# Sequence variants of a nanobody against a DUF2093 domain-containing protein

The surface of the target covered by the binder was mostly nonpolar, with exposed aromatic and aliphatic side chains, and was bordered on one side by acidic residues. The target was the DUF2093 domain-containing protein from Ferrovibrio sp., and the binder was a nanobody, a single antibody domain that makes contact mainly through three loops, CDR1 to CDR3. All structures here were computed, and every effect on binding was likewise a computational judgement, drawn from how a structure prediction model rated the interface; nothing was measured.

Target sequence: MDPHFSGRDNEARLHFRDGSYDIVVPGNYVICAVTGMRIPLDRLRYWDVPSQRAFVSAAVAVQALWGKSADSKASE

Starting binder sequence: DVQLQASGGGSVQAGGSLRLSCVASQNISTFVFMGWYRQVPGSQRERVALIAEDLILYAGSVEGRFTISRDNAKNSIYLQMNNLKPEDSAVYYCRAHKGRDYWGQGTQVTVSS

Backbone model:
């Protein structure tokens, strides 16, 4: 008996796009980039395309992204 | 893809109020968050307020004076700005995140003493 088997219950690998994602490696969940929690694919709603990070909730996404600004550096 | 239109800026005397609006071209219930930033020439763009499904945040300098709100039916967020001070003068920008950041054109707020 092999309790560690990770067949269909393994981490998916996704490529995030604006409003959608492609499945690169099939699986049942992804990992939240901030909390480390598993996010079932049917509950996955929050991600950041530039960093390719998934988030378990809007609040967690805000923690990761709130301070980010395109204009935080000197004007170009 | 996502387009944001900010409005409601103008000139007001100190102690006055203004209400900013930001309308999105898509259903905002699908966004991760939306918010307001502001920038004075020569300075970094700074955080003002942010709204998400289960979270509202304010910069300390505006807490108690500004209120962010969301109307999903109108695809809009608002910033009610009360008790305005000259240091609140800036260009205010709407931000939305849906996979990536989208920014509106700014709306000027000018507070005179």
């Amino acid at each position: 008996m092999d309790p560690h088997f990770s067949g269909r219950d393994n981490e998916a690998r996704l490529h995030f796009r604006d409003g959608s994602y492609d499945i690169v490696v099939p699986g049942n969940y992804v990992i939240c980039a901030v909390t480390g929690m598993r996010i079932p694919l049917d509950r996955l709603r929050y991600w950041d395309v530039p960093s390719q990070r998934a988030f378990v909730s809007a609040a967690v996404a805000v923690q990761a992204l709130w301070g980010k600004s395109a204009d935080s550096k000197a004007s170009e | 893809d996502v387009q944001l239109q900010a409005s409601g800026g103008g000139s007001v005397q100190a102690g006055g109020s203004l209400r900013l609006s930001c309308v999105a071209s898509q259903n905002i219930s699908t966004f991760v968050f939306m918010g307001w930033y502001r920038q004075v020439p020569g300075s970094q763009r700074e955080r003002v307020a942010l709204i998400a499904e289960d979270l509202i945040l304010y910069a300390g300098s505006v807490e108690g004076r500004f209120t962010i709100s969301r109307d999903n039916a109108k695809n809009s967020i608002y910033l009610q700005m009360n008790n305005l001070k000259p240091e609140d003068s800036a260009v205010y920008y709407c931000r939305a995140h849906k996979g990536r950041d989208y920014w509106g054109q700014g709306t000027q707020v000018t507070v005179s003493s």

Residues were numbered sequentially along each chain, not by an antibody scheme. In the starting model, the binder's Val32 and Phe33 (CDR1) lay against the target's Tyr46 and against Val62 and Leu65, respectively. Leu50, Leu55 and Leu57 (CDR2) covered Ala59, Val62 and Trp66 of the target, while the framework residues Tyr37 and Arg47 also reached Trp66. In CDR3, Arg95 hydrogen-bonded to the backbone of the target's Leu65, His97 met Asp48 and Leu65, Gly99 paired backbone to backbone with Val49, and Arg100 formed a salt bridge with Asp18. Each variant below was compared with the template, meaning the best design up to that point.

## 1. D54E

The mutation D54E, in CDR2, was predicted to be harmless, and the template stayed as it was. Asp54 had no lasting contact with the target, and neither did Glu54. Elsewhere, the binder's Trp103 came to rest on the target's Ala70, with no predicted benefit. The swap kept the negative charge and added only a little length, which probably explains why so little changed.

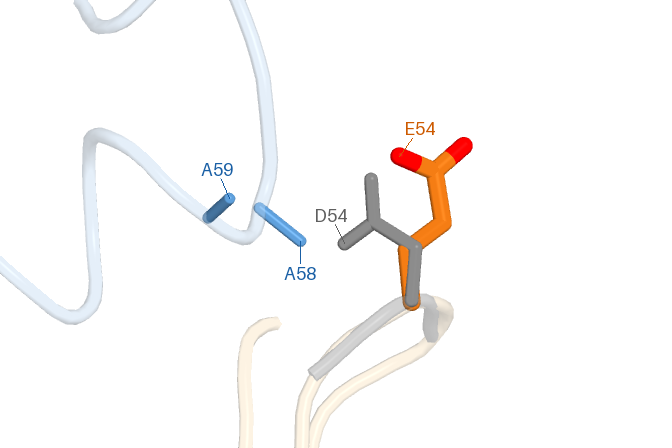
Close-up of D54E, with the old side chain in gray, the new one in orange and the target's Ala58 and Ala59 in blue. Throughout, dashed lines are the polar contacts of just the one model drawn; the text goes by what most predictions agree on, which may be fewer bonds.

## 2. A52R

A52R, also in CDR2, was expected to enhance affinity, and it was carried forward into the template. Ala52 had only grazed the target's Ala58 and Val62, whereas Arg52 lay firmly against Ala58. In exchange, the binder's Leu55 lost its contact with the target's Ala59. A likely reason for the gain is size: the long arginine side chain can cover more of the surface than a single methyl group.

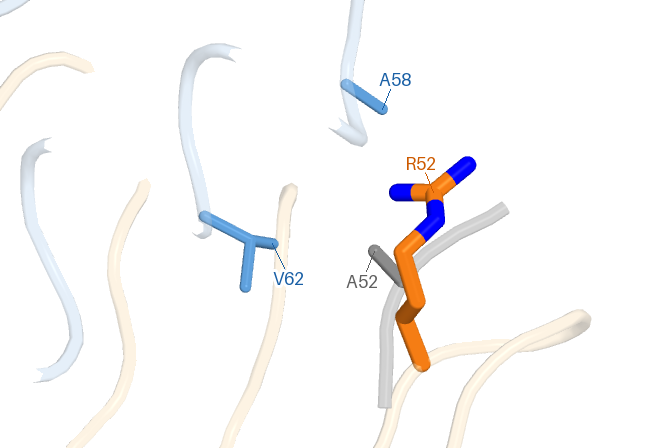
Close-up of A52R beside the target's Ala58 and Val62.

## 3. A59L

Replacing the alanine at the end of CDR2, A59L was expected to hurt binding, and the template was kept. The binder's Ala59 had made slight contact with the target's Trp66. With Leu59, the model gave no placement of the binder that could be trusted, so no new contacts can be described. Leucine may simply have been too bulky for this position.

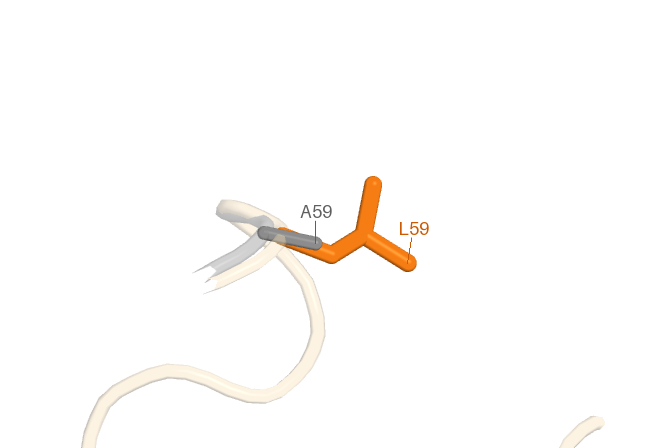
Close-up of A59L, where no target residue lies near enough to be drawn.

## 4. H97K

In CDR3, H97K was predicted to be harmful and was not retained. In the template, the His97 side chain hydrogen-bonded to the backbone of the target's Trp47 and lay against Asp48 and Leu65. Lys97 kept the contacts with Asp48 and Leu65 and added a salt bridge with Asp48. Around it, the backbones of the binder's Gly99 and Arg100 gained hydrogen bonds to the target's Asp18, but Arg100 lost its salt bridge with that residue, and the binder's Asp101 came near Asp48, a like charge. The new salt bridge may therefore have been offset by the less favorable charge arrangement around it.

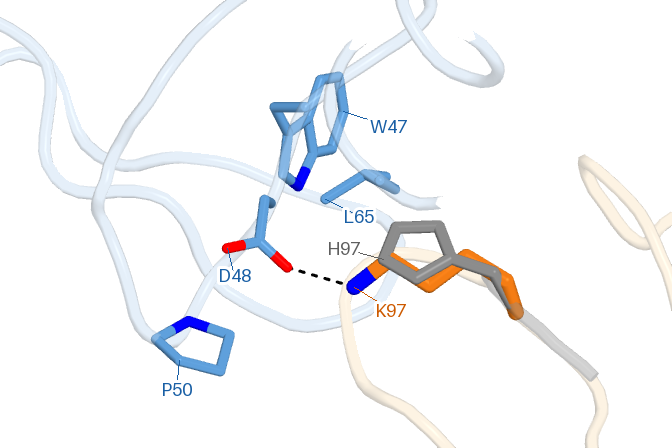
Close-up of H97K with the target's Trp47, Asp48, Pro50 and Leu65.

## 5. V32S

The CDR1 mutation V32S was expected to reduce affinity severely, and the template was unchanged. Val32 had rested against the target's Tyr46. For Ser32 the model produced no dependable arrangement of the complex. Serine is smaller and more polar than valine, so a loss of nonpolar contact with the tyrosine is a plausible cause.

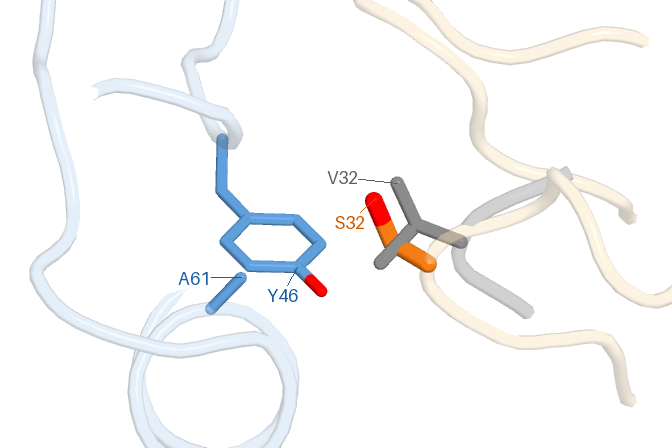
Close-up of V32S near the target's Tyr46 and Ala61.

## 6. R100V

R100V, in CDR3, was expected to hurt, and it was set aside. Arg100 had lain against the target's Asp18, Val49 and Pro50 and formed a salt bridge with Asp18. Val100 still touched Asp18 and Val49, but the salt bridge and the contact with Pro50 were gone. The binder's Tyr102 gained a hydrogen bond to Asp18, which evidently did not make up the difference. The loss of a positive charge opposite an acidic residue probably accounts for the result.

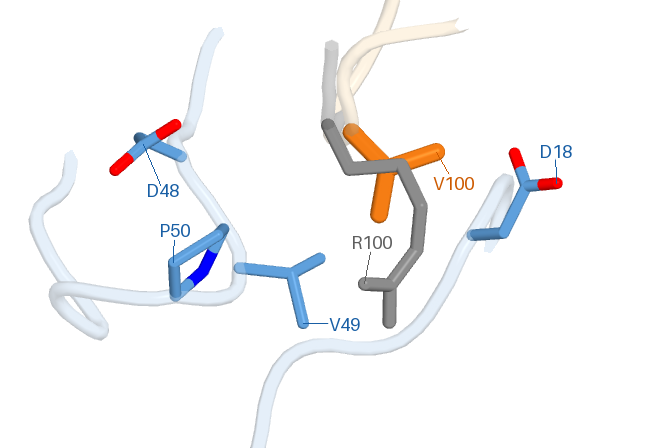
Close-up of R100V with the target's Asp18, Asp48, Val49 and Pro50.

## 7. Y102F

Removing a hydroxyl group near the end of CDR3, Y102F was predicted to be harmless; the template was not replaced. Tyr102 had made only marginal contact with the target's Asp18, and Phe102 made no lasting contact at all. The hydroxyl group therefore seems to have contributed little in this setting.

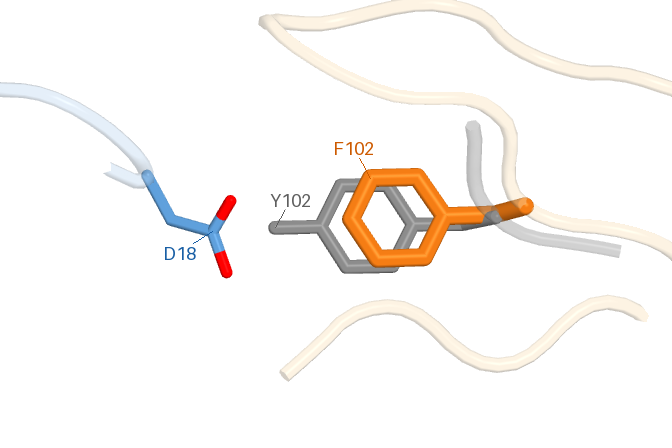
Close-up of Y102F and the target's Asp18.

## 8. D101G

D101G, one position earlier in CDR3, was predicted to be harmful, so the template stood. Asp101 had no lasting contact with the target, and Gly101 left the model without a reliable pose. Direct contacts thus do not explain the loss. Glycine is unusually flexible and may have loosened the loop, though this remains a guess.

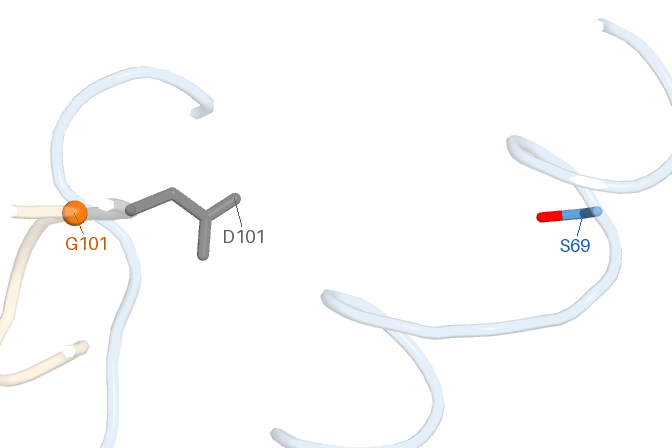
Close-up of D101G with the target's Ser69.

## 9. F33L

At the CDR1 position facing the target's Val62 and Leu65, F33L was expected to reduce affinity, and it was not adopted. Phe33 had lain against both residues. Leu33 came without a pose firm enough to interpret. Leucine is smaller and lacks the flat aromatic ring, so it may have filled this nonpolar site less well.

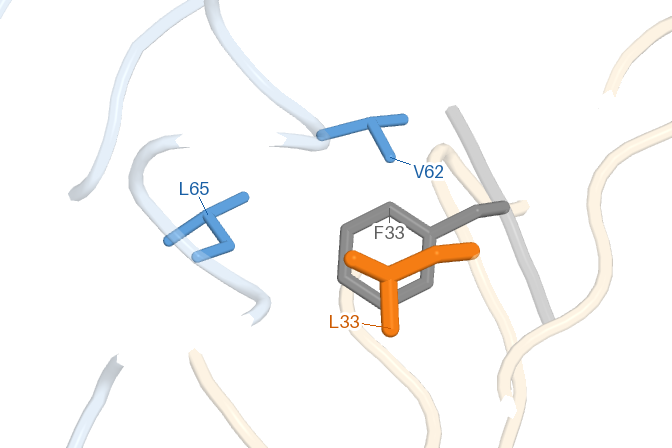
Close-up of F33L with the target's Val62 and Leu65.

## 10. G99Y

The CDR3 mutation G99Y was expected to enhance affinity greatly, and it joined A52R in the template. Gly99 had contributed a backbone-to-backbone hydrogen bond with the target's Val49. Tyr99 kept that bond and also placed a side chain against Asp18, Gly19 and Trp47. The gain plausibly came from the large aromatic side chain, which covered target surface that glycine had left bare.

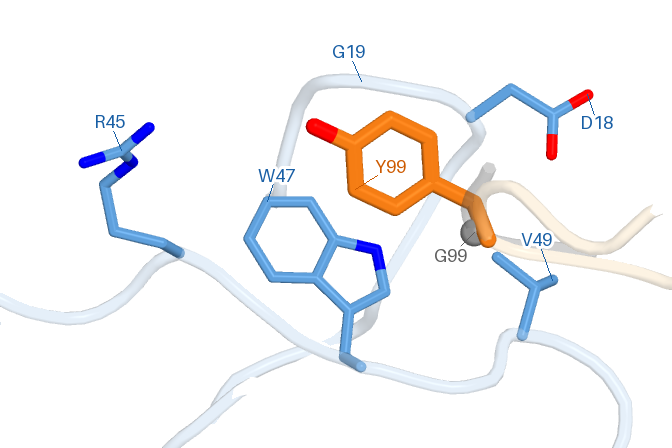
Close-up of G99Y with the target's Asp18, Gly19, Arg45, Trp47 and Val49.

## 11. F33M

F33M returned to CDR1 and was predicted to be harmful; the template was retained. Phe33 had touched both Val62 and Leu65 of the target, whereas Met33 touched only Val62. The binder's Arg52 moved onto Val62 as well, without rescuing the variant. Methionine is nonpolar but not aromatic, and the lost contact with Leu65 suggests a poorer fit to the site.

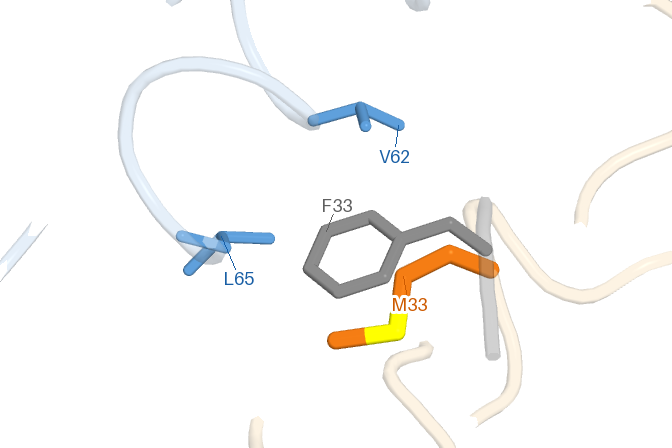
Close-up of F33M with the target's Val62 and Leu65.

## 12. V32P

With V32P, also in CDR1, binding was expected to suffer badly, and the mutation was dropped. Val32 had rested on the target's Tyr46 and Ala58; Pro32 kept only Tyr46. The binder's Leu55 also lost its contact with Val62, while Tyr37 gained one with Ser69. Proline restricts the backbone, which may have disturbed the loop as well as the local contact.

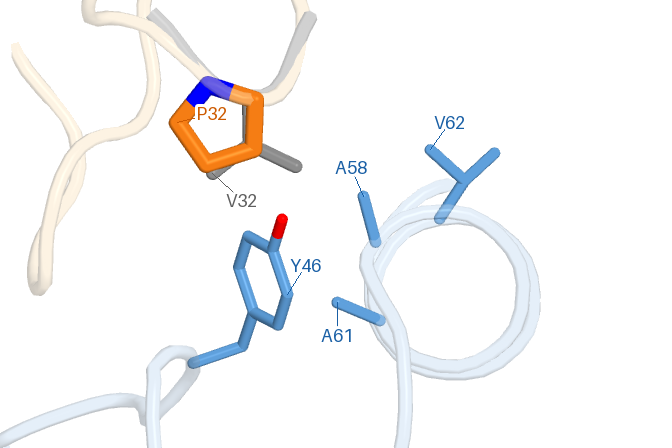
Close-up of V32P with the target's Tyr46, Ala58, Ala61 and Val62.

## 13. H97Y

H97Y, in CDR3, was predicted to be harmless, with no real change from the template, which was kept. His97 now lay against the target's Asp48 and Leu65 without a hydrogen bond. Tyr97 held both contacts and added hydrogen bonds to Asp48 and to the backbone of Trp47, while the binder's Tyr37 reached Ser69. The contacts alone do not explain why these additions brought no predicted benefit.

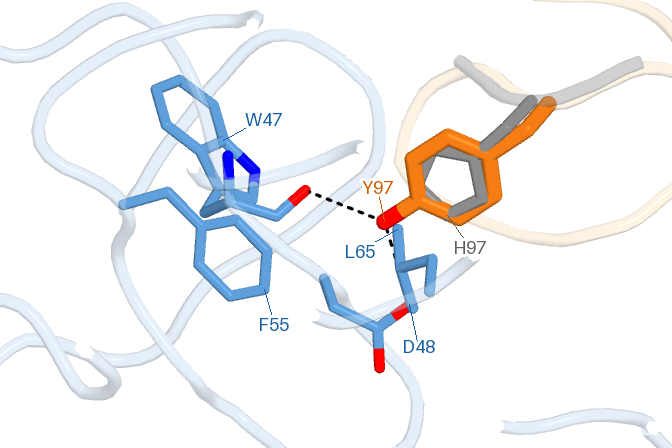
Close-up of H97Y with the target's Trp47, Asp48, Phe55 and Leu65.

## 14. H97W

At the same position, H97W was expected to help, and it was added to the template alongside A52R and G99Y. Where His97 had met only Asp48 and Leu65, Trp97 lay against Trp47, Asp48, Phe55, Ala61 and Leu65 of the target and hydrogen-bonded to Asp48. The larger aromatic surface, set among mostly nonpolar neighbors, is the likeliest source of the gain.

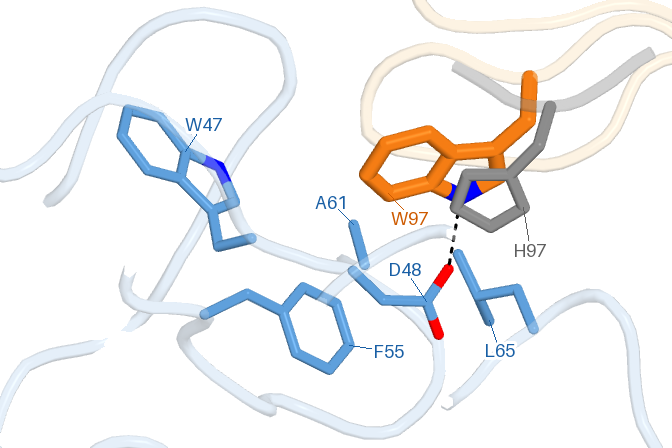
Close-up of H97W with the target's Trp47, Asp48, Phe55, Ala61 and Leu65.

## 15. R52A

R52A undid the earlier CDR2 mutation and was predicted to be harmless; Arg52 stayed in the template. In this model Arg52 only skimmed the target's Ala58 and Val62, and Ala52 skimmed Val62 alone. With so little contact at stake, the small effect is unsurprising, and it leaves the value of arginine here in doubt.

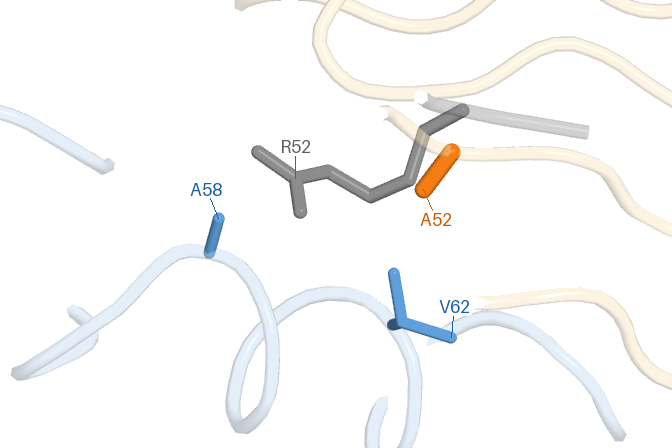
Close-up of R52A with the target's Ala58 and Val62.

## 16. Y99W

Exchanging one large aromatic residue for another in CDR3, Y99W was predicted to be harmless, and Tyr99 was kept. Both side chains lay against the target's Asp18, Gly19 and Trp47, and both variants preserved the backbone pairing with Val49. The binder's Arg52 also settled on Ala58. The similar size and aromatic character of the two residues fit the even result.

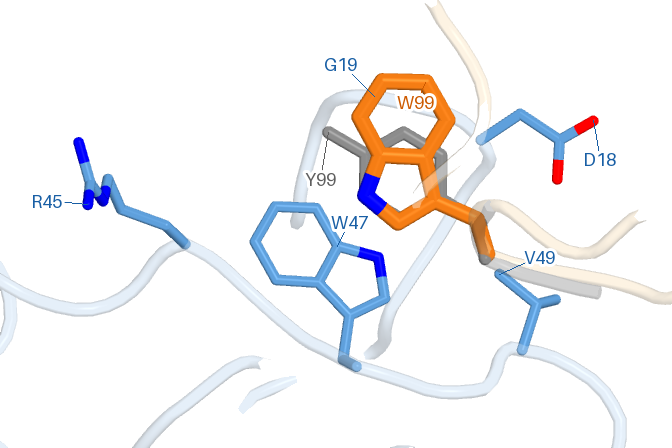
Close-up of Y99W with the target's Asp18, Gly19, Arg45, Trp47 and Val49.

## 17. F33Y

F33Y, which added one hydroxyl group in CDR1, was expected to reduce affinity sharply, so Phe33 remained. Tyr33 touched the same two target residues as Phe33, Val62 and Leu65, so the contact pattern does not reveal the cause. One possibility is that a polar hydroxyl group was poorly tolerated in nonpolar surroundings.

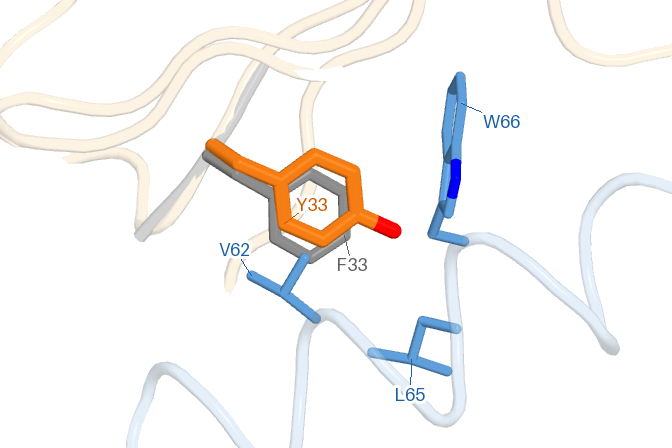
Close-up of F33Y with the target's Val62, Leu65 and Trp66.

## 18. Y58H

Near the end of CDR2, Y58H was predicted to be harmless, and the template did not change. Tyr58 had brushed the target's Trp66, and His58 did the same. A side chain with so slight a contact probably had little influence on the interface.

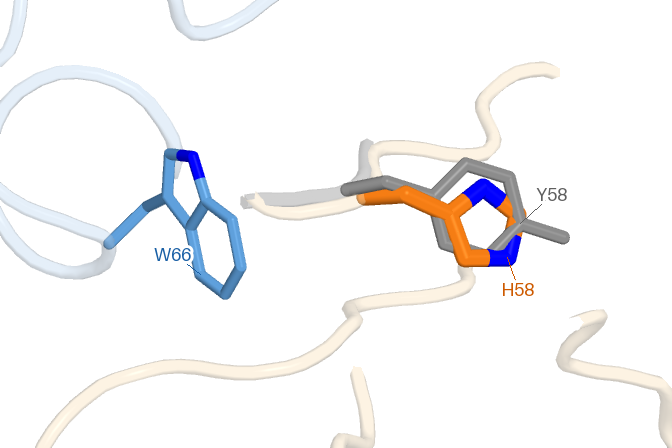
Close-up of Y58H beside the target's Trp66, with the old binder laid onto the new pose.

## 19. Y58L

Y58L was likewise predicted to be harmless, and Tyr58 was retained. Leu58 made the same faint contact with the target's Trp66 as the tyrosine had. The loss of the aromatic ring apparently mattered little at this edge of the interface.

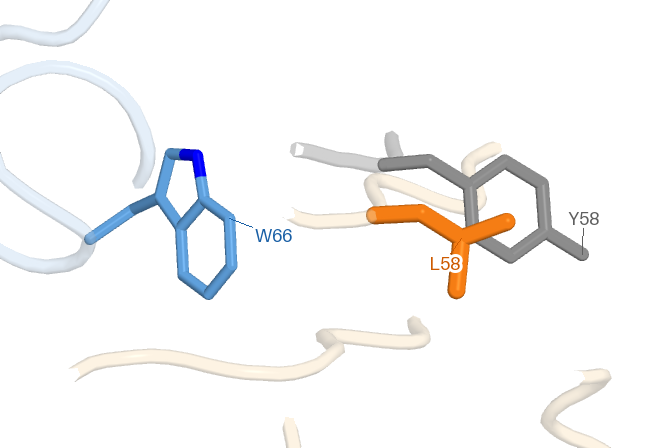
Close-up of Y58L beside the target's Trp66.

## The resulting design

The best design combined A52R+H97W+G99Y and was expected to bind far better than the starting nanobody, with a confidently predicted interface.

Final binder sequence: DVQLQASGGGSVQAGGSLRLSCVASQNISTFVFMGWYRQVPGSQRERVALIREDLILYAGSVEGRFTISRDNAKNSIYLQMNNLKPEDSAVYYCRAWKYRDYWGQGTQVTVSS

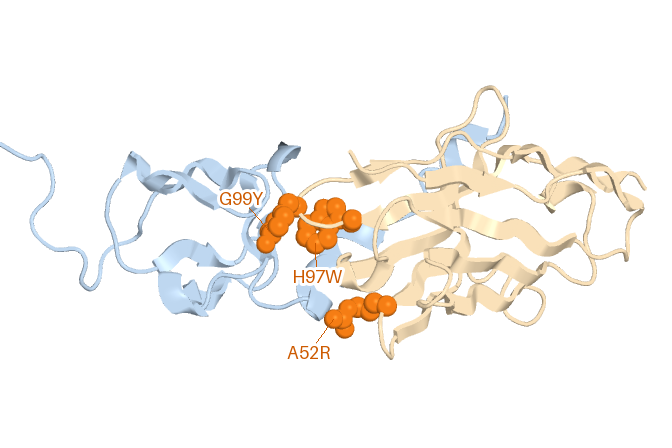
The whole final complex, with the target in pale blue, the binder in pale orange and the side chains that differ from the start shown as orange spheres.

## What this target wants from a binder

The predictions favored a nonpolar core with large aromatic side chains in CDR3 and a positive charge at its edge. Position 33 called for phenylalanine against the target's Val62 and Leu65: leucine, methionine and tyrosine were all expected to hurt, tyrosine most of all. Position 32 favored valine beside Tyr46 and Ala58, and both serine and proline were best avoided.

In CDR3, position 99 favored a large aromatic residue over Asp18, Gly19 and Trp47, with tyrosine and tryptophan about equal. Position 97 favored tryptophan, which reached from Trp47 to Leu65; tyrosine matched histidine, and lysine was unfavorable in the earlier template where it was tried. Arginine at position 100 suited the acidic Asp18, and valine was a poor substitute. Asp101 was worth keeping against glycine, although its contacts did not show why.

In CDR2, leucine at position 59 was best avoided. Position 58 tolerated histidine and leucine, just as position 54 tolerated glutamate and position 102 phenylalanine. Arginine at position 52 was expected to help early on, yet reverting it later made no clear difference, so its contribution remains uncertain. The binder's Tyr37, Arg47, Leu50 and Leu57 surrounded the target's Trp66, and Arg95 hydrogen-bonded to the backbone of Leu65. None of these five was varied, so keeping them is a cautious choice based on their modelled contacts alone.